# Mutating a nanobody against a bacteriophage protein

Target, a phage protein from bacteria: MRKFRKKPVVIEAVQYTRNGLQAEQAAQWCGGDQTDNGCIIHTLEGDHLANYGDWIIKGVNGEFYPCKPDIFAKTYEDA

Starting nanobody, numbered sequentially along the chain: QVQLVESGGGLVQAGGSLRLSCAASGFTLSGYSTYWYRQAPGKEREWVAAILRGEDSERYADSVKGRFTISRDNAKNTVYLQMNSLKPEDTAVYYCNVKRRSYSYTVEDYWGQGTQVTVSA

The predicted pose of the binder on its target:
Amino acid sequence: MRKFRKKPVVIEAVQYTRNGLQAEQAAQWCGGDQTDNGCIIHTLEGDHLANYGDWIIKGVNGEFYPCKPDIFAKTYEDA
Amino acid sequence: QVQLVESGGGLVQAGGSLRLSCAASGFTLSGYSTYWYRQAPGKEREWVAAILRGEDSERYADSVKGRFTISRDNAKNTVYLQMNSLKPEDTAVYYCNVKRRSYSYTVEDYWGQGTQVTVSA
């Protein structure tokens, strides 16, 4: 088994919150759909709900996906 | 040619039930998330329910939770909205909408023409 190091990247992300304006801007930014339950994120593999408090991440290929806040805190830092 | 056709709307008394259908042609519904929206006169269109592509998880607006059920029949290429315990405030034109992120990374977004639901007191 060969070992590899993942290349470092800077990504854009926004936390999806119950603040109405911020939620609308986040949904517009990711091309998602606002619902009472959170924001629906459209991905190539399937659609996922970003719950309130989740982060919406724009990946290196420009695809959006949700991330739980505890995982986001472990995985990302300010650039 | 992609086409969505809603049917099943009509006039019903409060407390009654209706089942709306959204039949698709020119594509396979299971590859898309399907949404129901409604628009009452003089109001903005509002989201009602969704069945998400992939795991087929169902989501409902708070105002309809427990009363409405969304489902998909893949053999008929049709999504249903079962509406029970109808109220006058459910009166609206109901629209079927399907969405998917395409291989070009844009979101495909198709709408039906709508079906009228009228709930009398």
């Amino acid at each position: 088994m060969r070992k590899f190091r993942k290349k470092p990247v800077v990504i854009e992300a926004v936390q999806y919150t119950r603040n109405g304006l911020q939620a609308e801007q986040a949904a517009q930014w990711c091309g998602g759909d606002q619902t009472d339950n959170g924001c629906i994120i459209h991905t190539l593999e399937g659609d996922h709900l970003a719950n309130y408090g989740d982060w919406i991440i724009k990946g290196v290929n420009g695809e959006f996906y949700p991330c739980k806040p505890d995982i986001f805190a472990k995985t990302y830092e300010d650039a | 040619q992609v086409q969505l056709v809603e049917s099943g709307g009509g006039l019903v008394q409060a407390g009654g039930s209706l089942r709306l259908s959204c039949a698709a042609s020119g594509f396979t519904l299971s590859g898309y998330s399907t949404y129901w929206y409604r628009q009452a006169p003089g109001k903005e269109r509002e989201w009602v329910a969704a069945i998400l592509r992939g795991e087929d998880s169902e989501r409902y607006a708070d105002s309809v939770k427990g009363r409405f059920t969304i489902s998909r029949d893949n053999a008929k290429n049709t999504v249903y909205l079962q509406m029970n315990s109808l109220k006058p405030e459910d009166t609206a034109v109901y629209y079927c909408n399907v969405k998917r992120r395409s291989y070009s990374y844009t979101v495909e977004d198709y709408w039906g023409q709508g079906t009228q639901v009228t709930v009398s007191a």

All structures and binding changes here come from computation, not measurement.

## Step 1

Problem: What follows from mutating lysine 99 to threonine and valine 107 to asparagine in the nanobody's CDR3?

Solution: Predicted binding is greatly reduced, and no reliable complex emerges. Lys99 forms a salt bridge with target Asp33, and both original residues lie against target His42. The pair removes a positive charge and a hydrophobic surface, and either could matter.

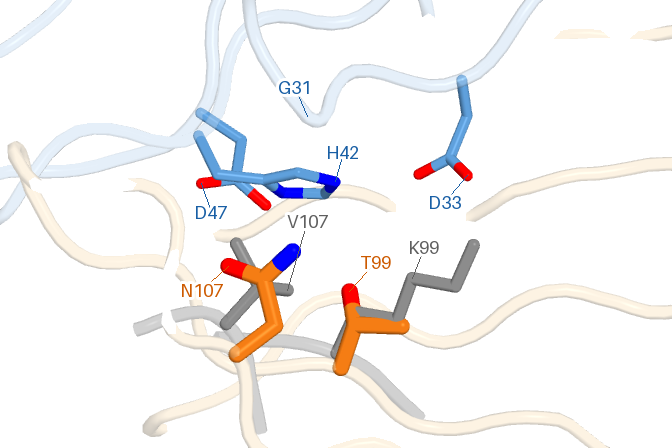
Lysine 99 to threonine and valine 107 to asparagine, overlaid on the parent's pose near Asp33 and His42, with old side chains gray, new ones orange and target residues blue. The close-ups each come from a single predicted structure, whose polar contacts are dashed; the text goes by what most predictions agree on, which may be fewer bonds.

## Step 2

Problem: What about serine 33 to asparagine in CDR1, with leucine 52 to methionine in CDR2?

Solution: The predicted loss is large, and the pose becomes uncertain. In the parent, Ser33 hydrogen-bonds to target Asp47 and Leu52 rests on target Ile40. Both replacements are longer and may fit poorly, but their effects cannot be separated here.

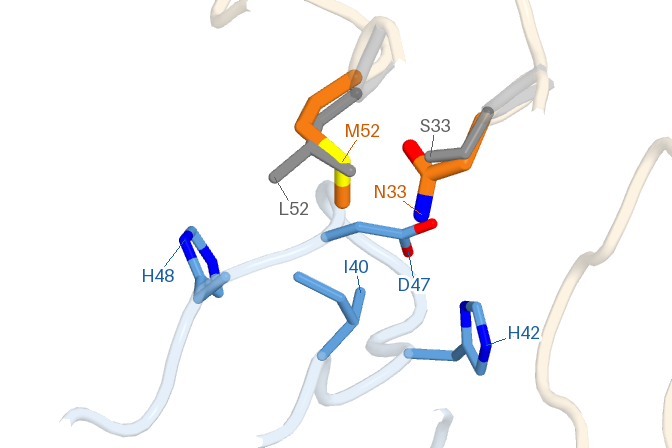
Serine 33 to asparagine and leucine 52 to methionine, overlaid near target Ile40 and Asp47.

## Step 3

Problem: How does serine 33 to alanine fare alone?

Solution: It is computed to be strongly unfavorable, with no dependable pose. Alanine lacks only the hydroxyl, so the hydrogen bond to target Asp47 appears important.

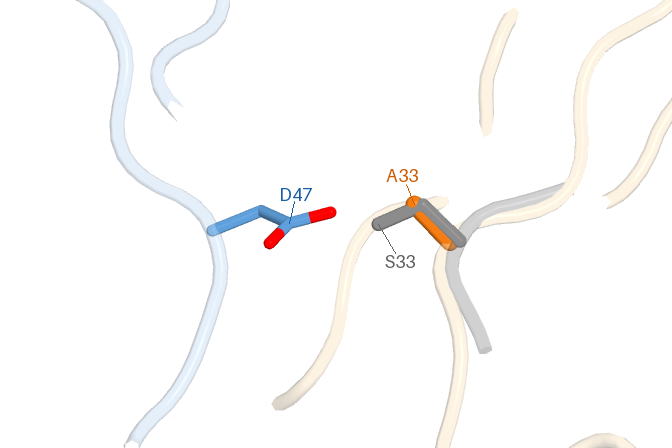
Serine 33 to alanine, overlaid near target Asp47.

## Step 4

Problem: What comes of tyrosine 35 to arginine in CDR1, with lysine 99 to phenylalanine?

Solution: Predicted binding falls sharply, and the docking is unresolved. Tyr35 hydrogen-bonds to target Asp33 and covers that residue, Ile40 and His42. Exchanging the places of ring and charge apparently cannot replace this arrangement or the Lys99 salt bridge.

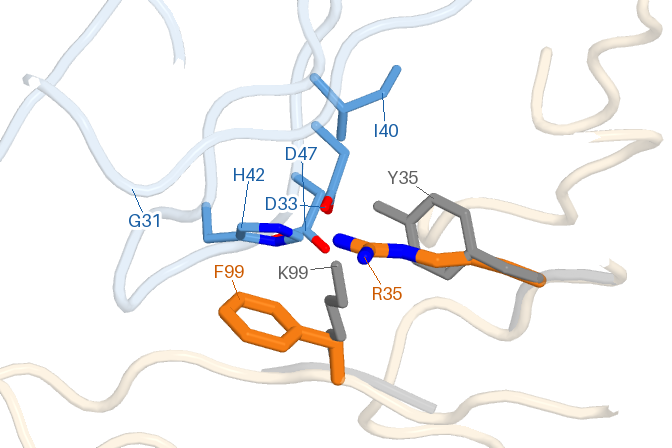
Tyrosine 35 to arginine and lysine 99 to phenylalanine, overlaid near target Asp33, Ile40 and His42.

## Step 5

Problem: What does serine 102 to leucine do in CDR3?

Solution: Predicted binding is essentially unchanged, and the parent stays. Either side chain only grazes target Leu44, so the added hydrocarbon probably has little to bury against. The nanobody's Tyr105 also leaves Leu44, at no evident cost.

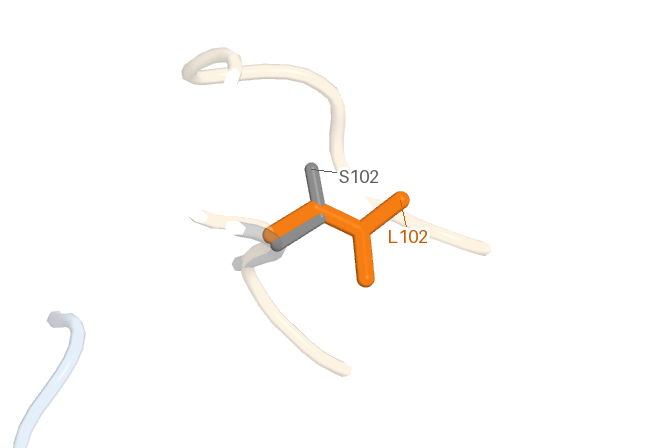
Serine 102 to leucine, with no target residue close enough to draw.

## Step 6

Problem: And leucine 52 to asparagine?

Solution: A large predicted loss follows, without a trustworthy pose. Asparagine is similar in size but polar, which suggests that target Ile40 needs a hydrophobic partner.

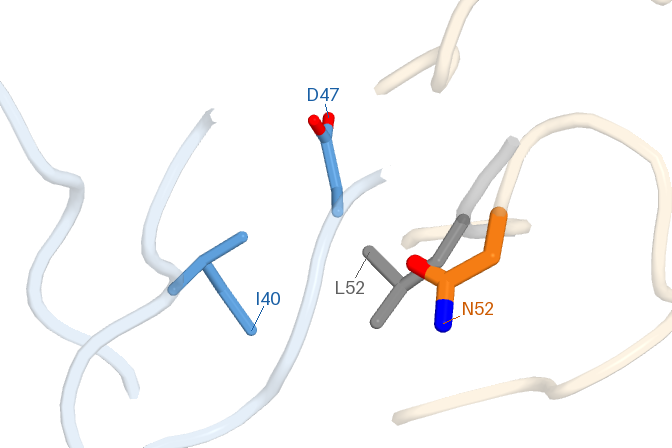
Leucine 52 to asparagine, overlaid near target Ile40 and Asp47.

## Step 7

Problem: What is the effect of arginine 101 to phenylalanine in CDR3?

Solution: Predicted binding is much reduced, and the nanobody cannot be placed reliably. Arg101 hydrogen-bonds to the backbone of target Cys30 and His42 while lying along His42 and Thr43. A phenyl ring offers no donors for those bonds.

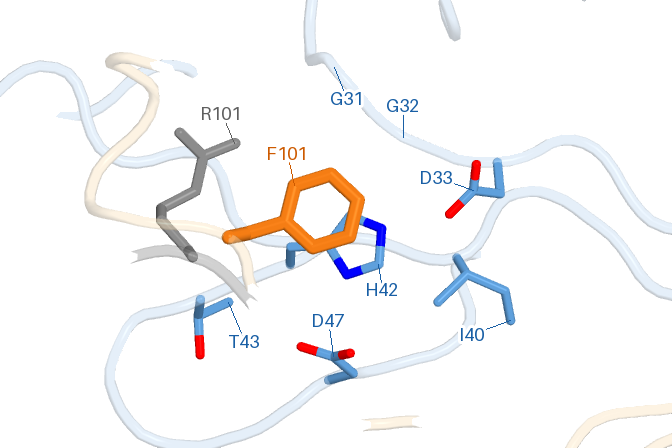
Arginine 101 to phenylalanine, overlaid near target His42 and Thr43.

## Step 8

Problem: How does tyrosine 105 to asparagine fare in CDR3?

Solution: The predicted gain is large, and this becomes the parent. Tyr105 leans on target Leu44, whereas Asn105 hydrogen-bonds to the backbone of target Gly62. Leu52 gains contact with target Asp47, and Arg101 with target Phe64, suggesting that the small amide lets the loops settle closer.

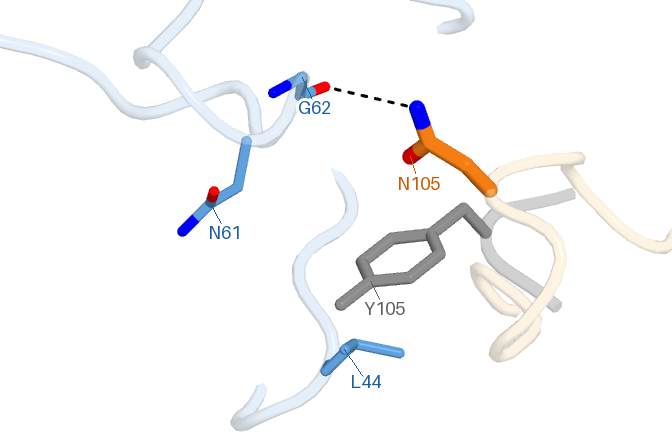
Tyrosine 105 to asparagine, with target Leu44, Asn61 and Gly62.

## Step 9

Problem: What happens with arginine 53 to glutamate in CDR2?

Solution: It is computed to be highly unfavorable. Arg53 hydrogen-bonds to the backbone of target Thr43 and Leu44 and forms a salt bridge with Asp47. Glu53 holds no stable contact, probably because target Glu45 and Asp47 repel it. The hydrogen bonds from the nanobody's Tyr35 and Asn105 also disappear.

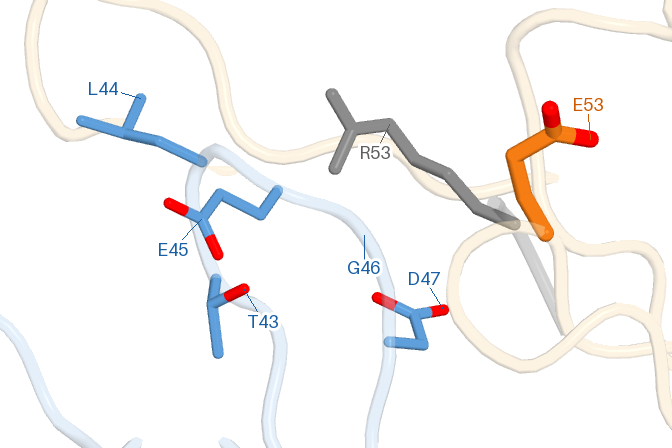
Arginine 53 to glutamate, with target Thr43 through Asp47.

## Step 10

Problem: What does serine 33 to asparagine do by itself?

Solution: Predicted binding drops steeply, leaving no credible pose, so this mutation could account for step 2. Asparagine can donate hydrogen bonds, but the site beside target Asp47 seems to need serine's short reach.

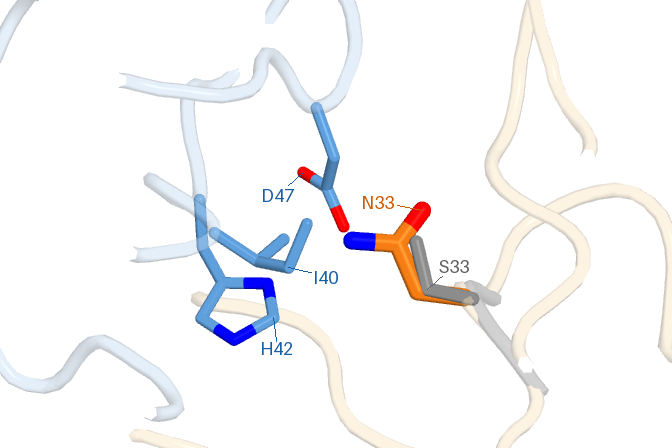
Serine 33 to asparagine, overlaid near target Ile40, His42 and Asp47.

## Step 11

Problem: What about serine 102 to arginine with tyrosine 103 to proline, both in CDR3?

Solution: There is no appreciable predicted change, and neither is kept. Position 102 still only brushes target Leu44, and Pro103 rests against it as Tyr103 does. That contact apparently needs no aromatic ring.

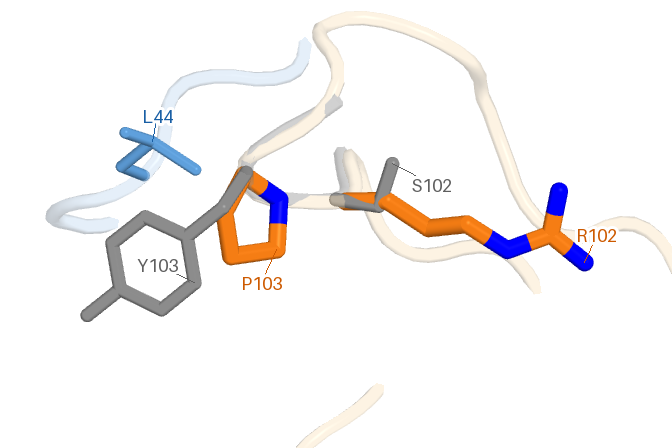
Serine 102 to arginine and tyrosine 103 to proline, with target Leu44.

## Step 12

Problem: Where does valine 107 to threonine lead?

Solution: It brings a large predicted loss. Val107 touches target Gly31 and His42, while Thr107 keeps only His42. Arg101 loses target Cys30 and Phe64, and Leu52 loses target Asp47. Since a hydroxyl merely replaces a methyl, this spot probably favors a nonpolar surface.

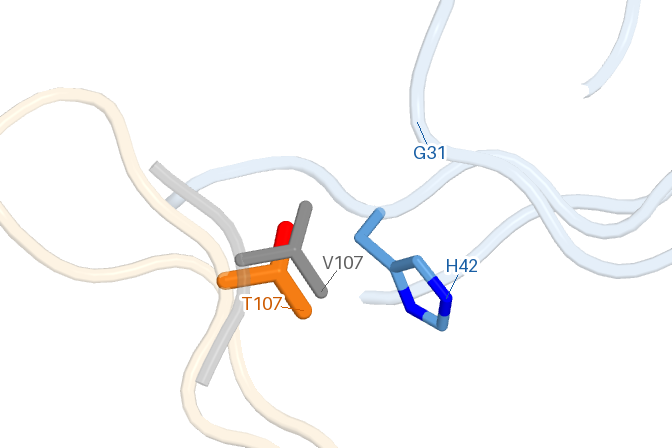
Valine 107 to threonine, with target Gly31 and His42.

## Step 13

Problem: How does arginine 101 to tryptophan compare with the parent?

Solution: Predicted binding is severely reduced, and the pose is undetermined. Tryptophan has one donor on a rigid ring and probably cannot bridge the backbone of target Cys30 and His42 as arginine does.

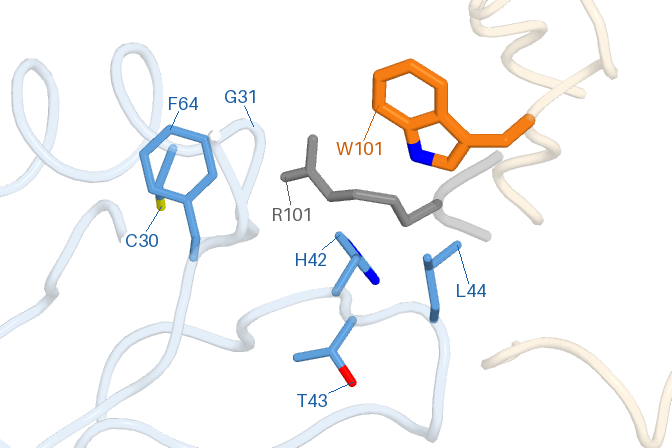
Arginine 101 to tryptophan, overlaid near target Cys30, His42 and Phe64.

## Step 14

Problem: What results from arginine 53 to tyrosine?

Solution: Predicted binding is improved, and the mutation is carried forward. Tyr53 gives up the salt bridge to target Asp47 and the bond to Thr43, but keeps backbone hydrogen bonds with Leu44 and Asp47. Its ring spreads over Leu44 through Asp47, and the nanobody's Arg101 gains contact with Leu44. Broader packing seems to outweigh the lost charge.

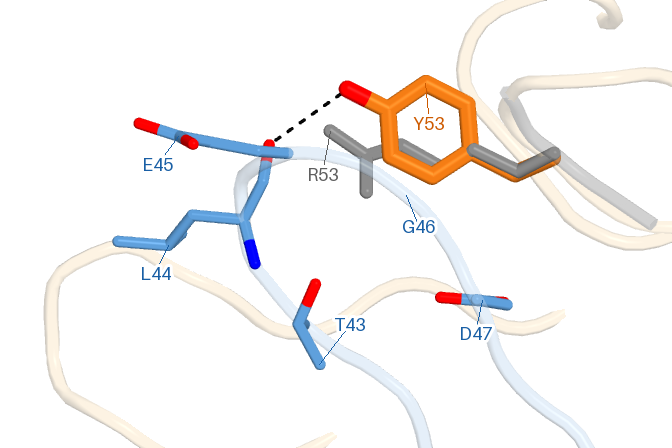
Arginine 53 to tyrosine, with target Thr43 through Asp47.

## Step 15

Problem: What follows from tyrosine 53 to arginine, with threonine 106 to glycine in CDR3?

Solution: The pair is computed to be strongly unfavorable. Arg53 recovers its salt bridge but sheds the wider packing. Neither residue at 106 holds a stable target contact, yet Asn105 loses target Gly62 and Val107 loses target Gly31. Glycine may loosen the loop, adding to the cost of reversing step 14.

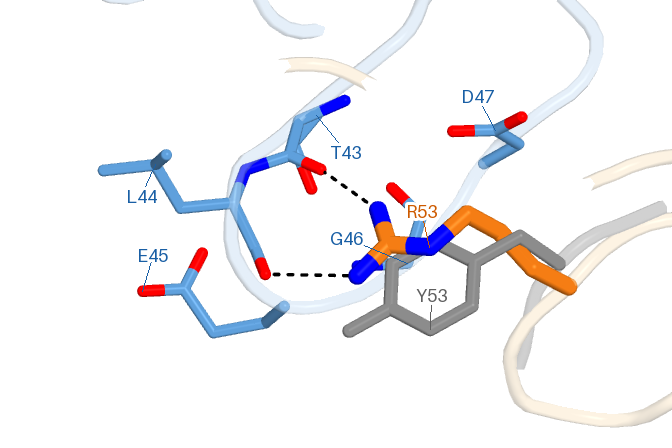
Tyrosine 53 to arginine, with target Thr43 through Asp47.

## Step 16

Problem: What does tyrosine 103 to glutamate do?

Solution: Predicted binding is greatly reduced. Glu103 still touches target Leu44, but the pose shifts. The nanobody's Gly31 and Tyr32 meet target Asp47, while Tyr35 loses its packing on target Asp33, Ile40 and His42. Negative charge near the acidic loop may be responsible, though the local contact does not explain the shift.

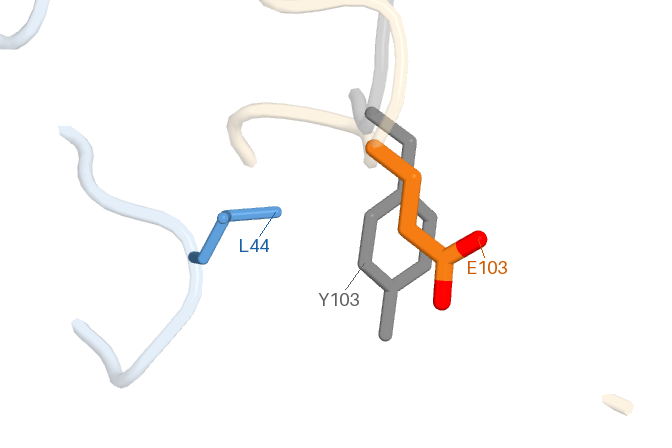
Tyrosine 103 to glutamate, with target Leu44.

## Step 17

Problem: How about serine 33 to glycine, with arginine 59 to alanine in CDR2?

Solution: The predicted loss is large, and no convincing complex forms. Glycine lacks the hydroxyl for target Asp47, and alanine removes the long chain lying on target Leu49. Step 3 suggests the first could suffice, leaving the second's effect unknown.

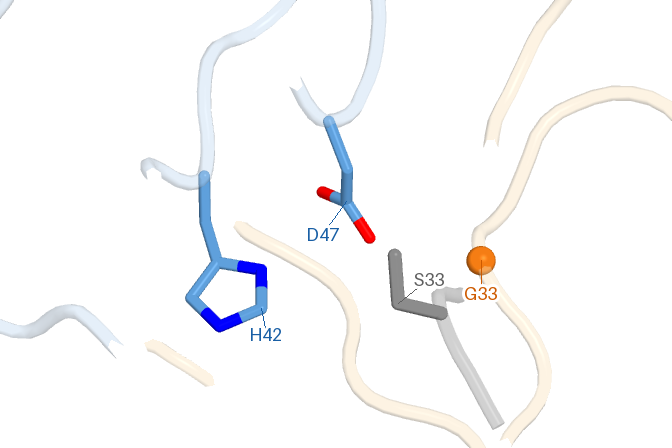
Serine 33 to glycine, overlaid near target His42 and Asp47.

## Step 18

Problem: What comes of tyrosine 35 to phenylalanine, with arginine 59 to histidine?

Solution: Together they give a predicted gain, and both are kept. Phe35 drops the hydrogen bond to target Asp33 but still covers Asp33, Ile40 and His42, and His59 retains contact with target Leu49. Leu52 now reaches target His48, and the backbone of framework Tyr60 hydrogen-bonds to target Asn37. The fit may be closer, but neither mutation can be credited alone.

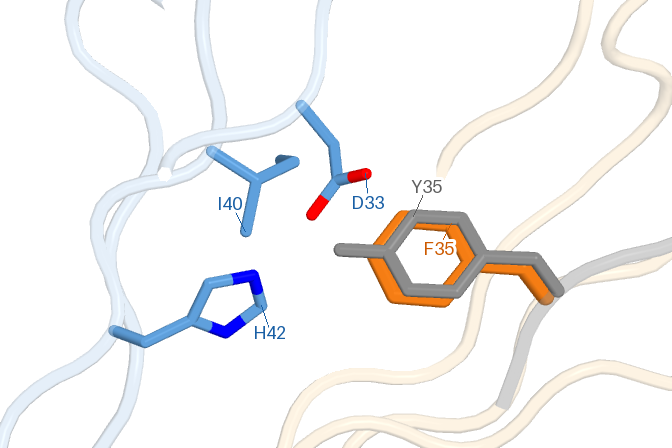
Tyrosine 35 to phenylalanine, with target Asp33, Ile40 and His42.

## What the target wants

The best design carries Phe35, Tyr53, His59 and Asn105. It has a confidently modelled interface and much better predicted binding than the start.

Final nanobody: QVQLVESGGGLVQAGGSLRLSCAASGFTLSGYSTFWYRQAPGKEREWVAAILYGEDSEHYADSVKGRFTISRDNAKNTVYLQMNSLKPEDTAVYYCNVKRRSYSNTVEDYWGQGTQVTVSA

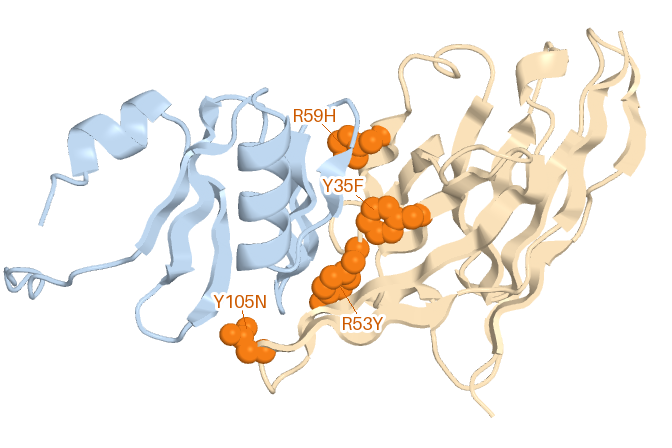
The final complex, with the target pale blue, the nanobody pale orange and the changed side chains as orange spheres.

The predictions favor nonpolar cover for the target's Ile40 and His42, supplied by a ring at nanobody position 35, Leu52 and Val107. Around these, they favor precisely placed polar groups: Ser33 for target Asp47, Arg101 for the backbone of target Cys30 and His42, and Asn105 for that of target Gly62. Lys99 pairs with target Asp33 and appears worth keeping, though it is never mutated alone. Tyrosine at 53 suits the target's Leu44 to Asp47 stretch, while nanobody position 102 looks permissive.

The predictions argue against acidic residues at nanobody positions 53 and 103, polar replacements at 52 and 107, aromatic rings at 101, and shrinking or enlarging Ser33.